# Reviewing a helical minibinder against an antitoxin

The target was an antitoxin. Its binding site comprised a helix bearing hydrophobic and acidic side chains, a neighbouring strand, and nearby loops and short helical segments.

Target sequence: MQVTSVSDARAGLSRIIGSFRDGSDEPVIIGSHRRPQAVLLPYDRFLALTEAGPAKIGLDRLRAQRALIERLAALSHLGDVQVYGSIARGDQTELSDVDLLVTPQTDATLFDVAQFEIDMEALLGVPVSVVSAAALNPEHDATILREAVRL

Starting minibinder, 67 residues in three helices: PTAFEKFAELFEDFYEKSKDPELRERIRKMMKRLLKAHNKAQDKGTDELPEEVVEEAEAAAEEFRNN

The two are predicted to dock like this:
Amino acid sequence: MQVTSVSDARAGLSRIIGSFRDGSDEPVIIGSHRRPQAVLLPYDRFLALTEAGPAKIGLDRLRAQRALIERLAALSHLGDVQVYGSIARGDQTELSDVDLLVTPQTDATLFDVAQFEIDMEALLGVPVSVVSAAALNPEHDATILREAVRL
Amino acid sequence: PTAFEKFAELFEDFYEKSKDPELRERIRKMMKRLLKAHNKAQDKGTDELPEEVVEEAEAAAEEFRNN
Repeated sequence: MQVTSVSDARAGLSRIIGSFRDGSDEPVIIGSHRRPQAVLLPYDRFLALTEAGPAKIGLDRLRAQRALIERLAALSHLGDVQVYGSIARGDQTELSDVDLLVTPQTDATLFDVAQFEIDMEALLGVPVSVVSAAALNPEHDATILREAVRL
Repeated sequence: PTAFEKFAELFEDFYEKSKDPELRERIRKMMKRLLKAHNKAQDKGTDELPEEVVEEAEAAAEEFRNN
């Protein structure tokens, strides 16, 4: 999974817009290397993201952005994004962090997890904590495993 | 190798060897700090980390080595 270059996005712009017209929800992430710098979205998806409302982040908000979140995770060599903590329990406040659990793919590093955390903080505008399933101790972290729900 | 690459390898090694949850969290926070600085440097077209970040990383490395 790779970030689309500026020149590739330019060359394929009509095709991308056509795919949105045909019902694709898949965001096109533009930038260099593994660094997202811009994104193309269907316009109705953009309107949904800009909805006026409370700052509180809930599970429904995260699921509305599932396609983008999963693509950001894939760029960092991560998969199986799950939510745990207050949001998974439904008792989040406006001050709550977003707690995510991910599964590393082959060759994922701790810097891949950190990069995904940075990307999610930029996307959501609130603190995000990402934990790798490979780093969990099942006896110590059993609550995380029980709480976690898929996007 | 760049300064970022040297610190990244060093801090991953400290993280893998550490069993103290509080130390592991401090290492992870330093790794994130390094990555943010590296990303900003890359946006400006350079691999050089800011001097204050290098000083923080060197101090953190000394702390982590001694624990």

No experiments informed this review, and all structures and binding outcomes were computed predictions.

Initially, binder F4, A8, Y15 and M31 covered target L110 and F111, while binder L35 sat among target F111, A114, Q115 and I118. Binder R28 and K32 paired with target E117, K32 also reaching E121. Binder N39 and D43 met target R35.

Each design mutated the reference, meaning the best binder so far, beginning with the starting sequence.

## K32S+K36A+N39H

K32S+K36A+N39H was predicted to destabilize the complex severely. Shortening both helix 2 lysines removed side chains that had rested on target I118, along with the charge facing target E117 and E121. No reliable binding arrangement emerged, so the new contacts were unknown.

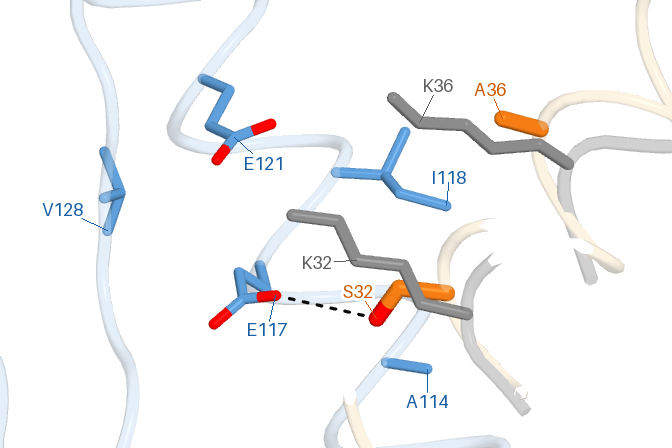
K32S+K36A near target E117, I118 and E121, with old side chains gray, new ones orange and target residues blue. Throughout, dashed lines are the polar contacts of just the one model drawn; only those that persist from model to model count as bonds in the text.

## P1M+E12N+N39H

With P1M+E12N+N39H, the modelled interface deteriorated. Binder N12, in helix 1, gained a hydrogen bond to the backbone of target L110. However, binder H39 lacked asparagine's bond to target Q115, and binder A8 left target F111. Binder position 1 made no lasting contact either way.

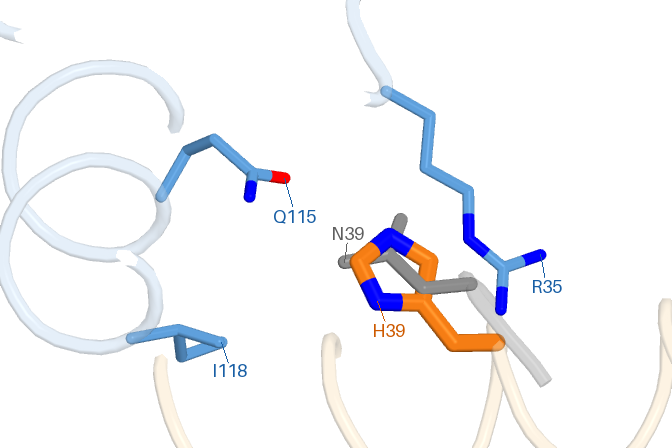
N39H beside target R35, Q115 and I118.

## F4Y+E12Q+K32R

F4Y+E12Q+K32R was expected to be a weaker binder. Binder Y4 stayed on target F111, and binder Q12 bonded to the target L110 backbone. Binder R32 preserved both salt bridges but no longer lay against target I118, a possible cost that could not be separated from the other mutations.

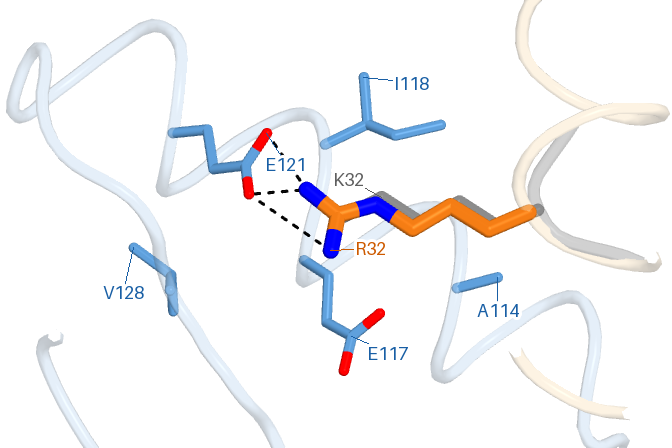
K32R with target E117, I118 and E121.

## R28L+L35F+D43N

The modelled interface deteriorated sharply with R28L+L35F+D43N, and the binder could not be placed reliably. Helix 2 lost the charges that had paired with target E117 and R35. Phenylalanine may also have been too bulky for the space between target F111 and I118.

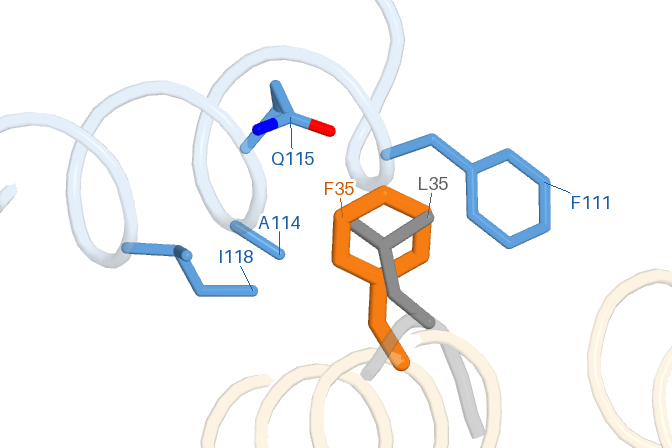
L35F among target F111, A114, Q115 and I118.

## E12W+Y15V+D43E

E12W+Y15V+D43E was predicted to destabilize the complex. Binder W12 settled against target L110, but the smaller V15 lost that contact, and binder E43 did not maintain the salt bridge to target R35. The binder shifted, reaching target N137 and H140 while its M31 came away from target F111.

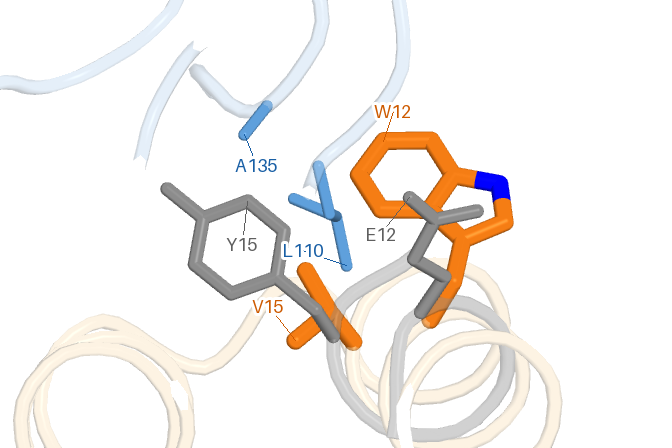
E12W+Y15V near target L110 and A135, with the old binder overlaid on the new pose.

## K32A+N39Q+D43P

A much weaker binder was expected from K32A+N39Q+D43P, which had no dependable docking geometry. The replaced residues had supplied polar contacts to target E117, E121, Q115 and R35. Proline, lacking a backbone hydrogen-bond donor, may additionally have disturbed helix 2.

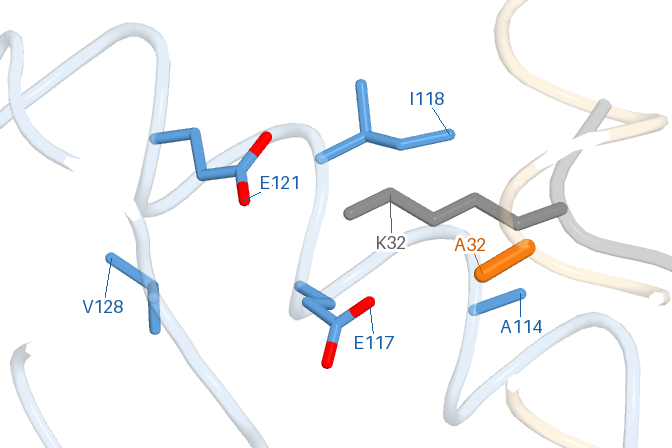
K32A near target A114, E117 and E121.

## K32M+N39D+K40N

K32M+N39D+K40N was predicted to destabilize the complex greatly, leaving its geometry uncertain. Binder K32 had bridged to target E117 and E121, whereas K40 had only grazed target R35. Removing two positive charges and adding a negative one may have suited the acidic target helix poorly.

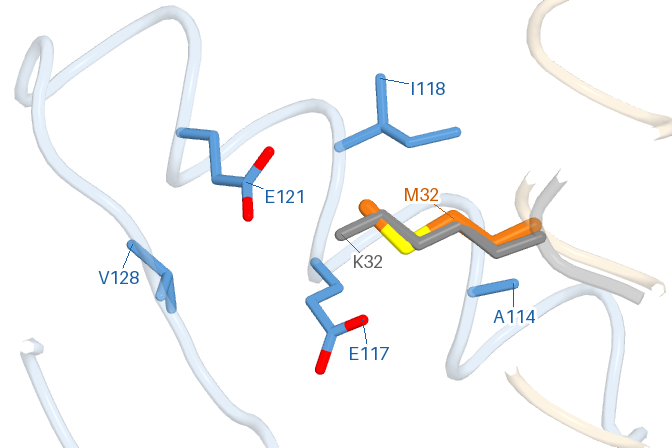
K32M alongside target E117, I118 and E121.

## L35I+K36A+D43E

Under L35I+K36A+D43E, the modelled interface deteriorated. Binder I35 retained most of leucine's neighbours, but A36 scarcely reached target I118 and binder E43 lost the pairing with target R35. The binder gained contacts with target L110, although its A8 and M31 both withdrew from target F111.

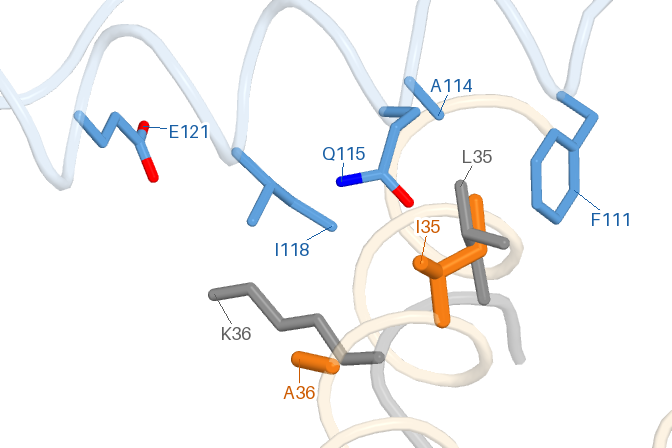
L35I+K36A with target F111, A114, Q115 and I118.

## Y15L+R28N+K32R

Y15L+R28N+K32R was expected to bind far more weakly. It removed an aromatic ring from target L110 and a charged partner from target E117, plausibly loosening both binder helices at the site. The placement was too uncertain to assign new contacts.

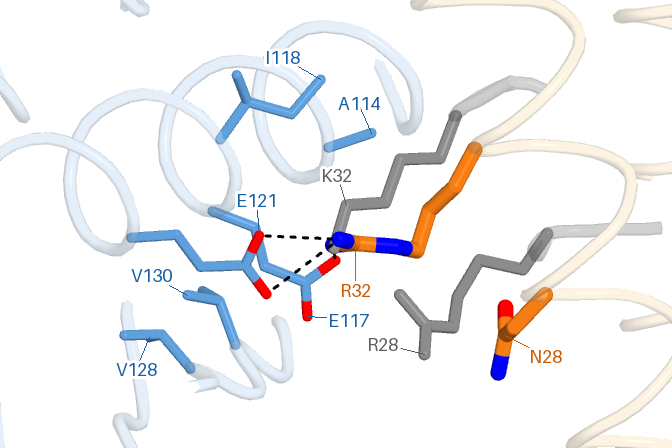
R28N+K32R near target E117, E121 and V130.

## E12N+D20S+L35I

The modelled interface improved with E12N+D20S+L35I, which became the reference. Binder N12 touched target L110 and hydrogen-bonded to its backbone, a natural role for a short amide. Binder I35 kept all of leucine's neighbours, while binder M31 and K32 gained contact with target A114, suggesting a closer fit of helix 2. The binder's loop residue S20 had no persistent contact. E12N and L35I had each appeared in poorer designs, so their value apparently depended on context.

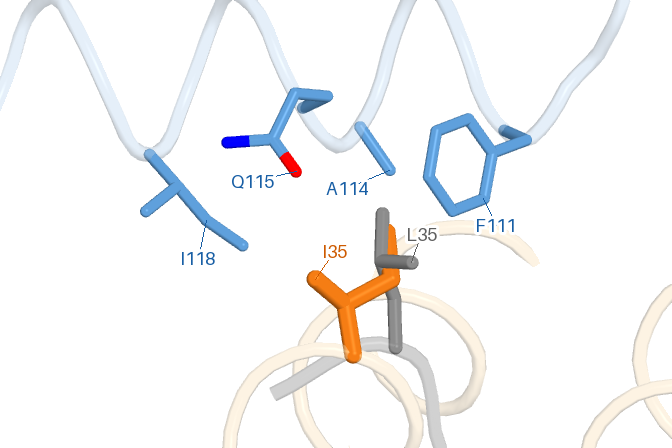
L35I amid target F111, A114, Q115 and I118.

## Y15V+K32N+N39E

Y15V+K32N+N39E was predicted to destabilize the complex markedly, and no trustworthy arrangement was found. Binder K32 had lain across target A114, E117 and I118. A short, polar asparagine probably replaced neither that packing nor the charge, and helix 1 lost its interface tyrosine too.

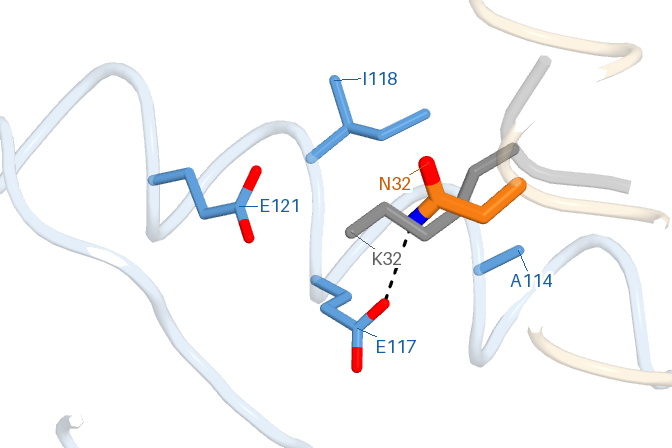
K32N beside target A114, E117, I118 and E121.

## R24H+I35L

R24H+I35L gave a design expected to bind more weakly. Early in helix 2, binder H24 still touched target A135 but lost arginine's hydrogen bond to its backbone, perhaps through shorter reach. Binder L35 had the same neighbours as isoleucine, although binder K32 slipped off target A114.

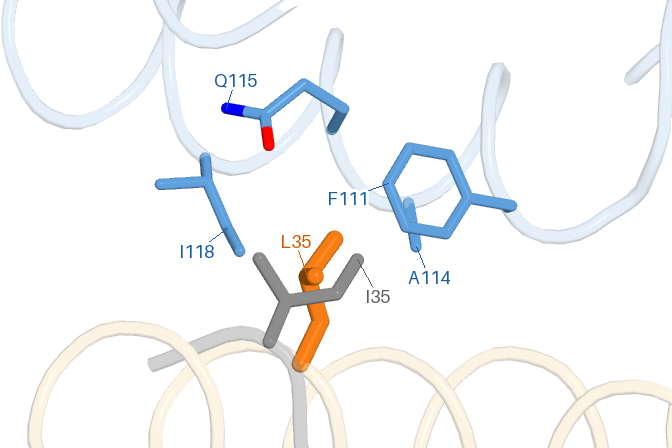
I35L with target F111, A114, Q115 and I118.

## A8S+K32V+N39H

A8S+K32V+N39H was predicted to stabilize the complex and was carried forward as the reference. Binder V32 gave up the salt bridges to target E117 and E121 yet stayed against target A114, E117 and I118. Charge was therefore dispensable here, and compact nonpolar packing seemed sufficient in this combination. Binder S8 only brushed target F111, and binder H39 remained on target R35. Elsewhere, binder K19 gained a backbone hydrogen bond to target H140, and binder R24 paired with target D141.

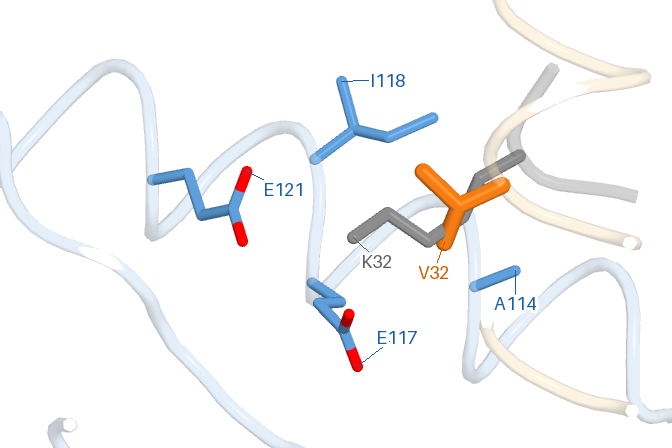
K32V near target A114, E117, I118 and E121.

## F11Q+K19T+R24Y

F11Q+K19T+R24Y made the modelled interface deteriorate drastically, with no well-defined binding mode. Tyrosine could not reproduce the salt bridge from binder R24 to target D141, and K19T altered the loop that met target H140. Binder F11 had hardly contacted the target but may have supported the binder's fold.

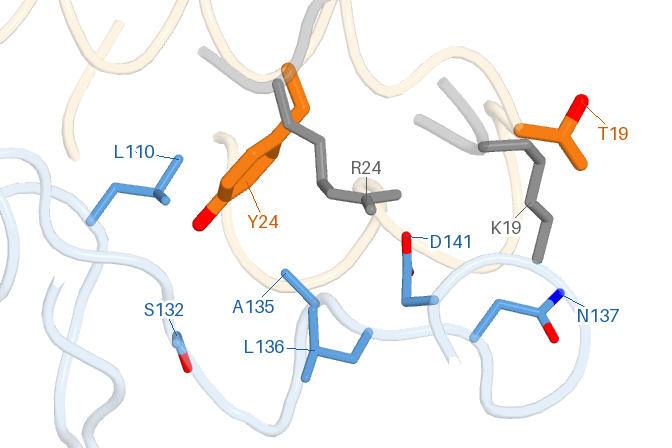
K19T+R24Y around target A135, N137 and D141.

## R28K+A61V

R28K+A61V was expected to be a much stronger binder and became the reference. Binder K28 kept the salt bridge to target E117 and the bond to the target V130 backbone, adding a hydrogen bond to target S129. Its compact charged tip may have fitted better between helix and strand. Binder V61, in helix 3, made no regular target contact, but an effect through the fold could not be excluded.

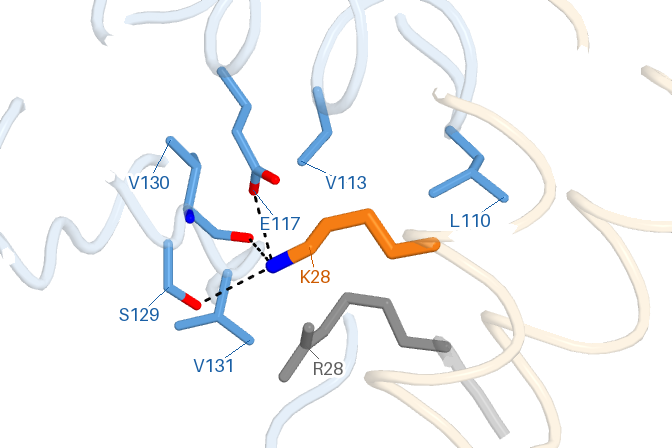
R28K among target L110, E117, S129 and V130.

## I27W+K29R+I35H

A large destabilization was predicted for I27W+K29R+I35H. Binder W27 remained marginal to the interface, and R29 lost lysine's salt bridge to target E117. Binder H35 gained a hydrogen bond to target Q115, but burying a polar ring beside target F111 and I118 may have cost more than it returned.

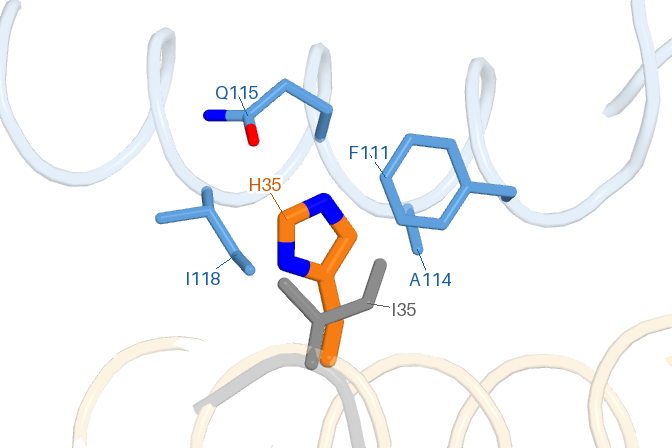
I35H beside target F111, A114, Q115 and I118.

## R24A+K28R+E52D

The modelled interface deteriorated after R24A+K28R+E52D. Truncating binder R24 removed its contacts with target V131, A135 and D141, the most visible loss. Binder R28 retained lysine's polar partners, including target S129, so that bond was not unique to lysine. Binder D52 stayed outside the interface.

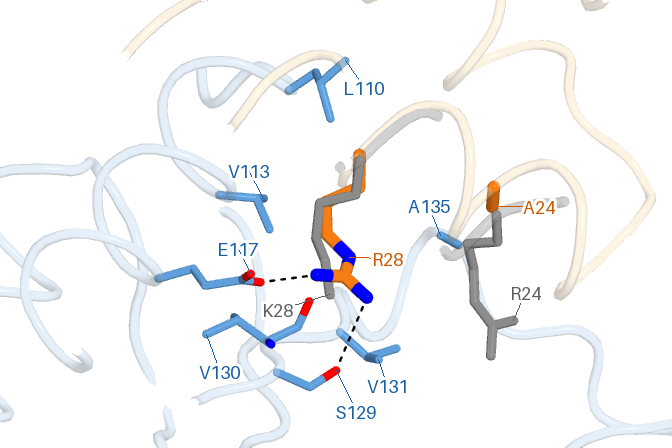
R24A+K28R with target E117, S129, V130, V131 and A135.

## K28I+D43S

K28I+D43S was expected to be a far weaker binder. Binder I28 rested on target L110 and V113 but could not bond to target E117, S129 or V130. Because binder position 43 had no stable contact before or after, losing that polar network was the likelier cause.

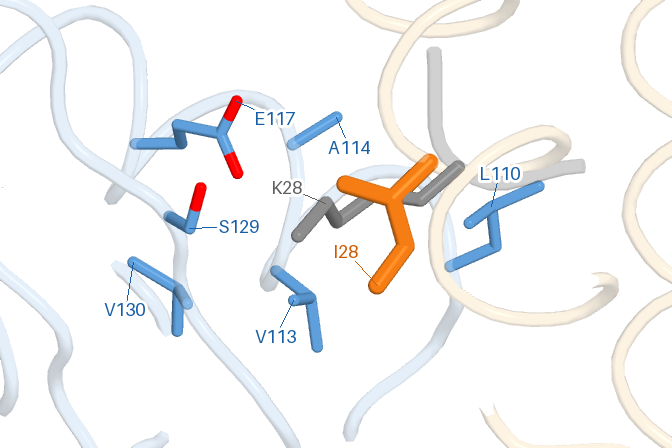
K28I near target L110, V113, E117 and S129.

## F11A+Y15F+D43N

F11A+Y15F+D43N was predicted to destabilize the complex substantially. Binder F15 kept its ring on target L110 and A135 but lacked the hydroxyl for bonding to the target S132 backbone. Binder N12 also lost packing against target T109 and L110. F11A may have hollowed the binder's core, while binder position 43 remained disengaged.

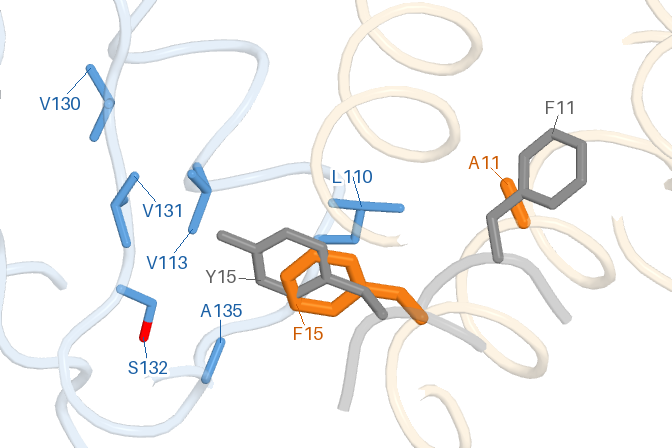
F11A+Y15F beside target L110, S132 and A135.

## A8S+E12N+D20S+R28K+K32V+L35I+N39H+A61V

The best design was the reference established by R28K+A61V. Its interface was modelled with confidence, and it was expected to bind much more strongly than the start.

Final sequence: PTAFEKFSELFNDFYEKSKSPELRERIKKMMVRLIKAHHKAQDKGTDELPEEVVEEAEAAVEEFRNN

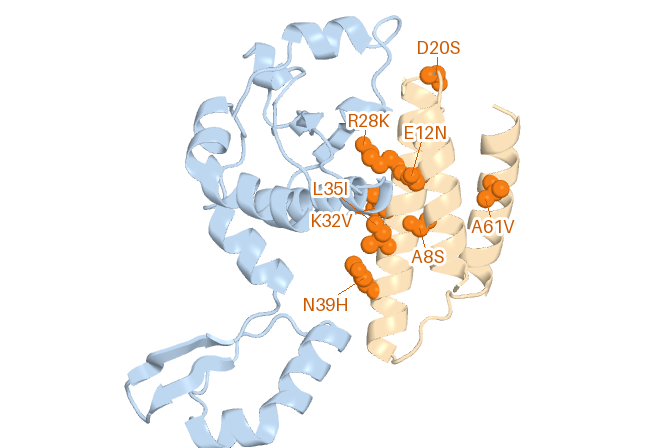
The final complex, with the target pale blue, the binder pale orange and side chains that differ from the start as orange spheres.

## What the target wanted from a binder

The predictions favored compact hydrophobic side chains along the target helix spanning L110 to I118: binder M31, V32 and I35, with F4 also covering target F111. Designs with rings at binder position 35 fared very poorly. So did those with serine, alanine, asparagine or methionine at 32, although mutations always came in combinations and individual preferences remained inferences.

Around that patch, the predictions favored polar groups able to reach the target backbone. Binder N12 bonded to target L110, binder Y15 to target S132, binder R24 to target A135, and binder K28 to target V130. The two basic residues also paired with target D141 and E117, respectively.

On this evidence, the features to preserve in the binder were a short amide at 12, tyrosine at 15, arginine at 24, lysine at 28 and branched aliphatic residues at 32 and 35. The changes to avoid were neutralizing 24 or 28, replacing the aromatics at 11 and 15, and putting a bulky or polar ring at 35.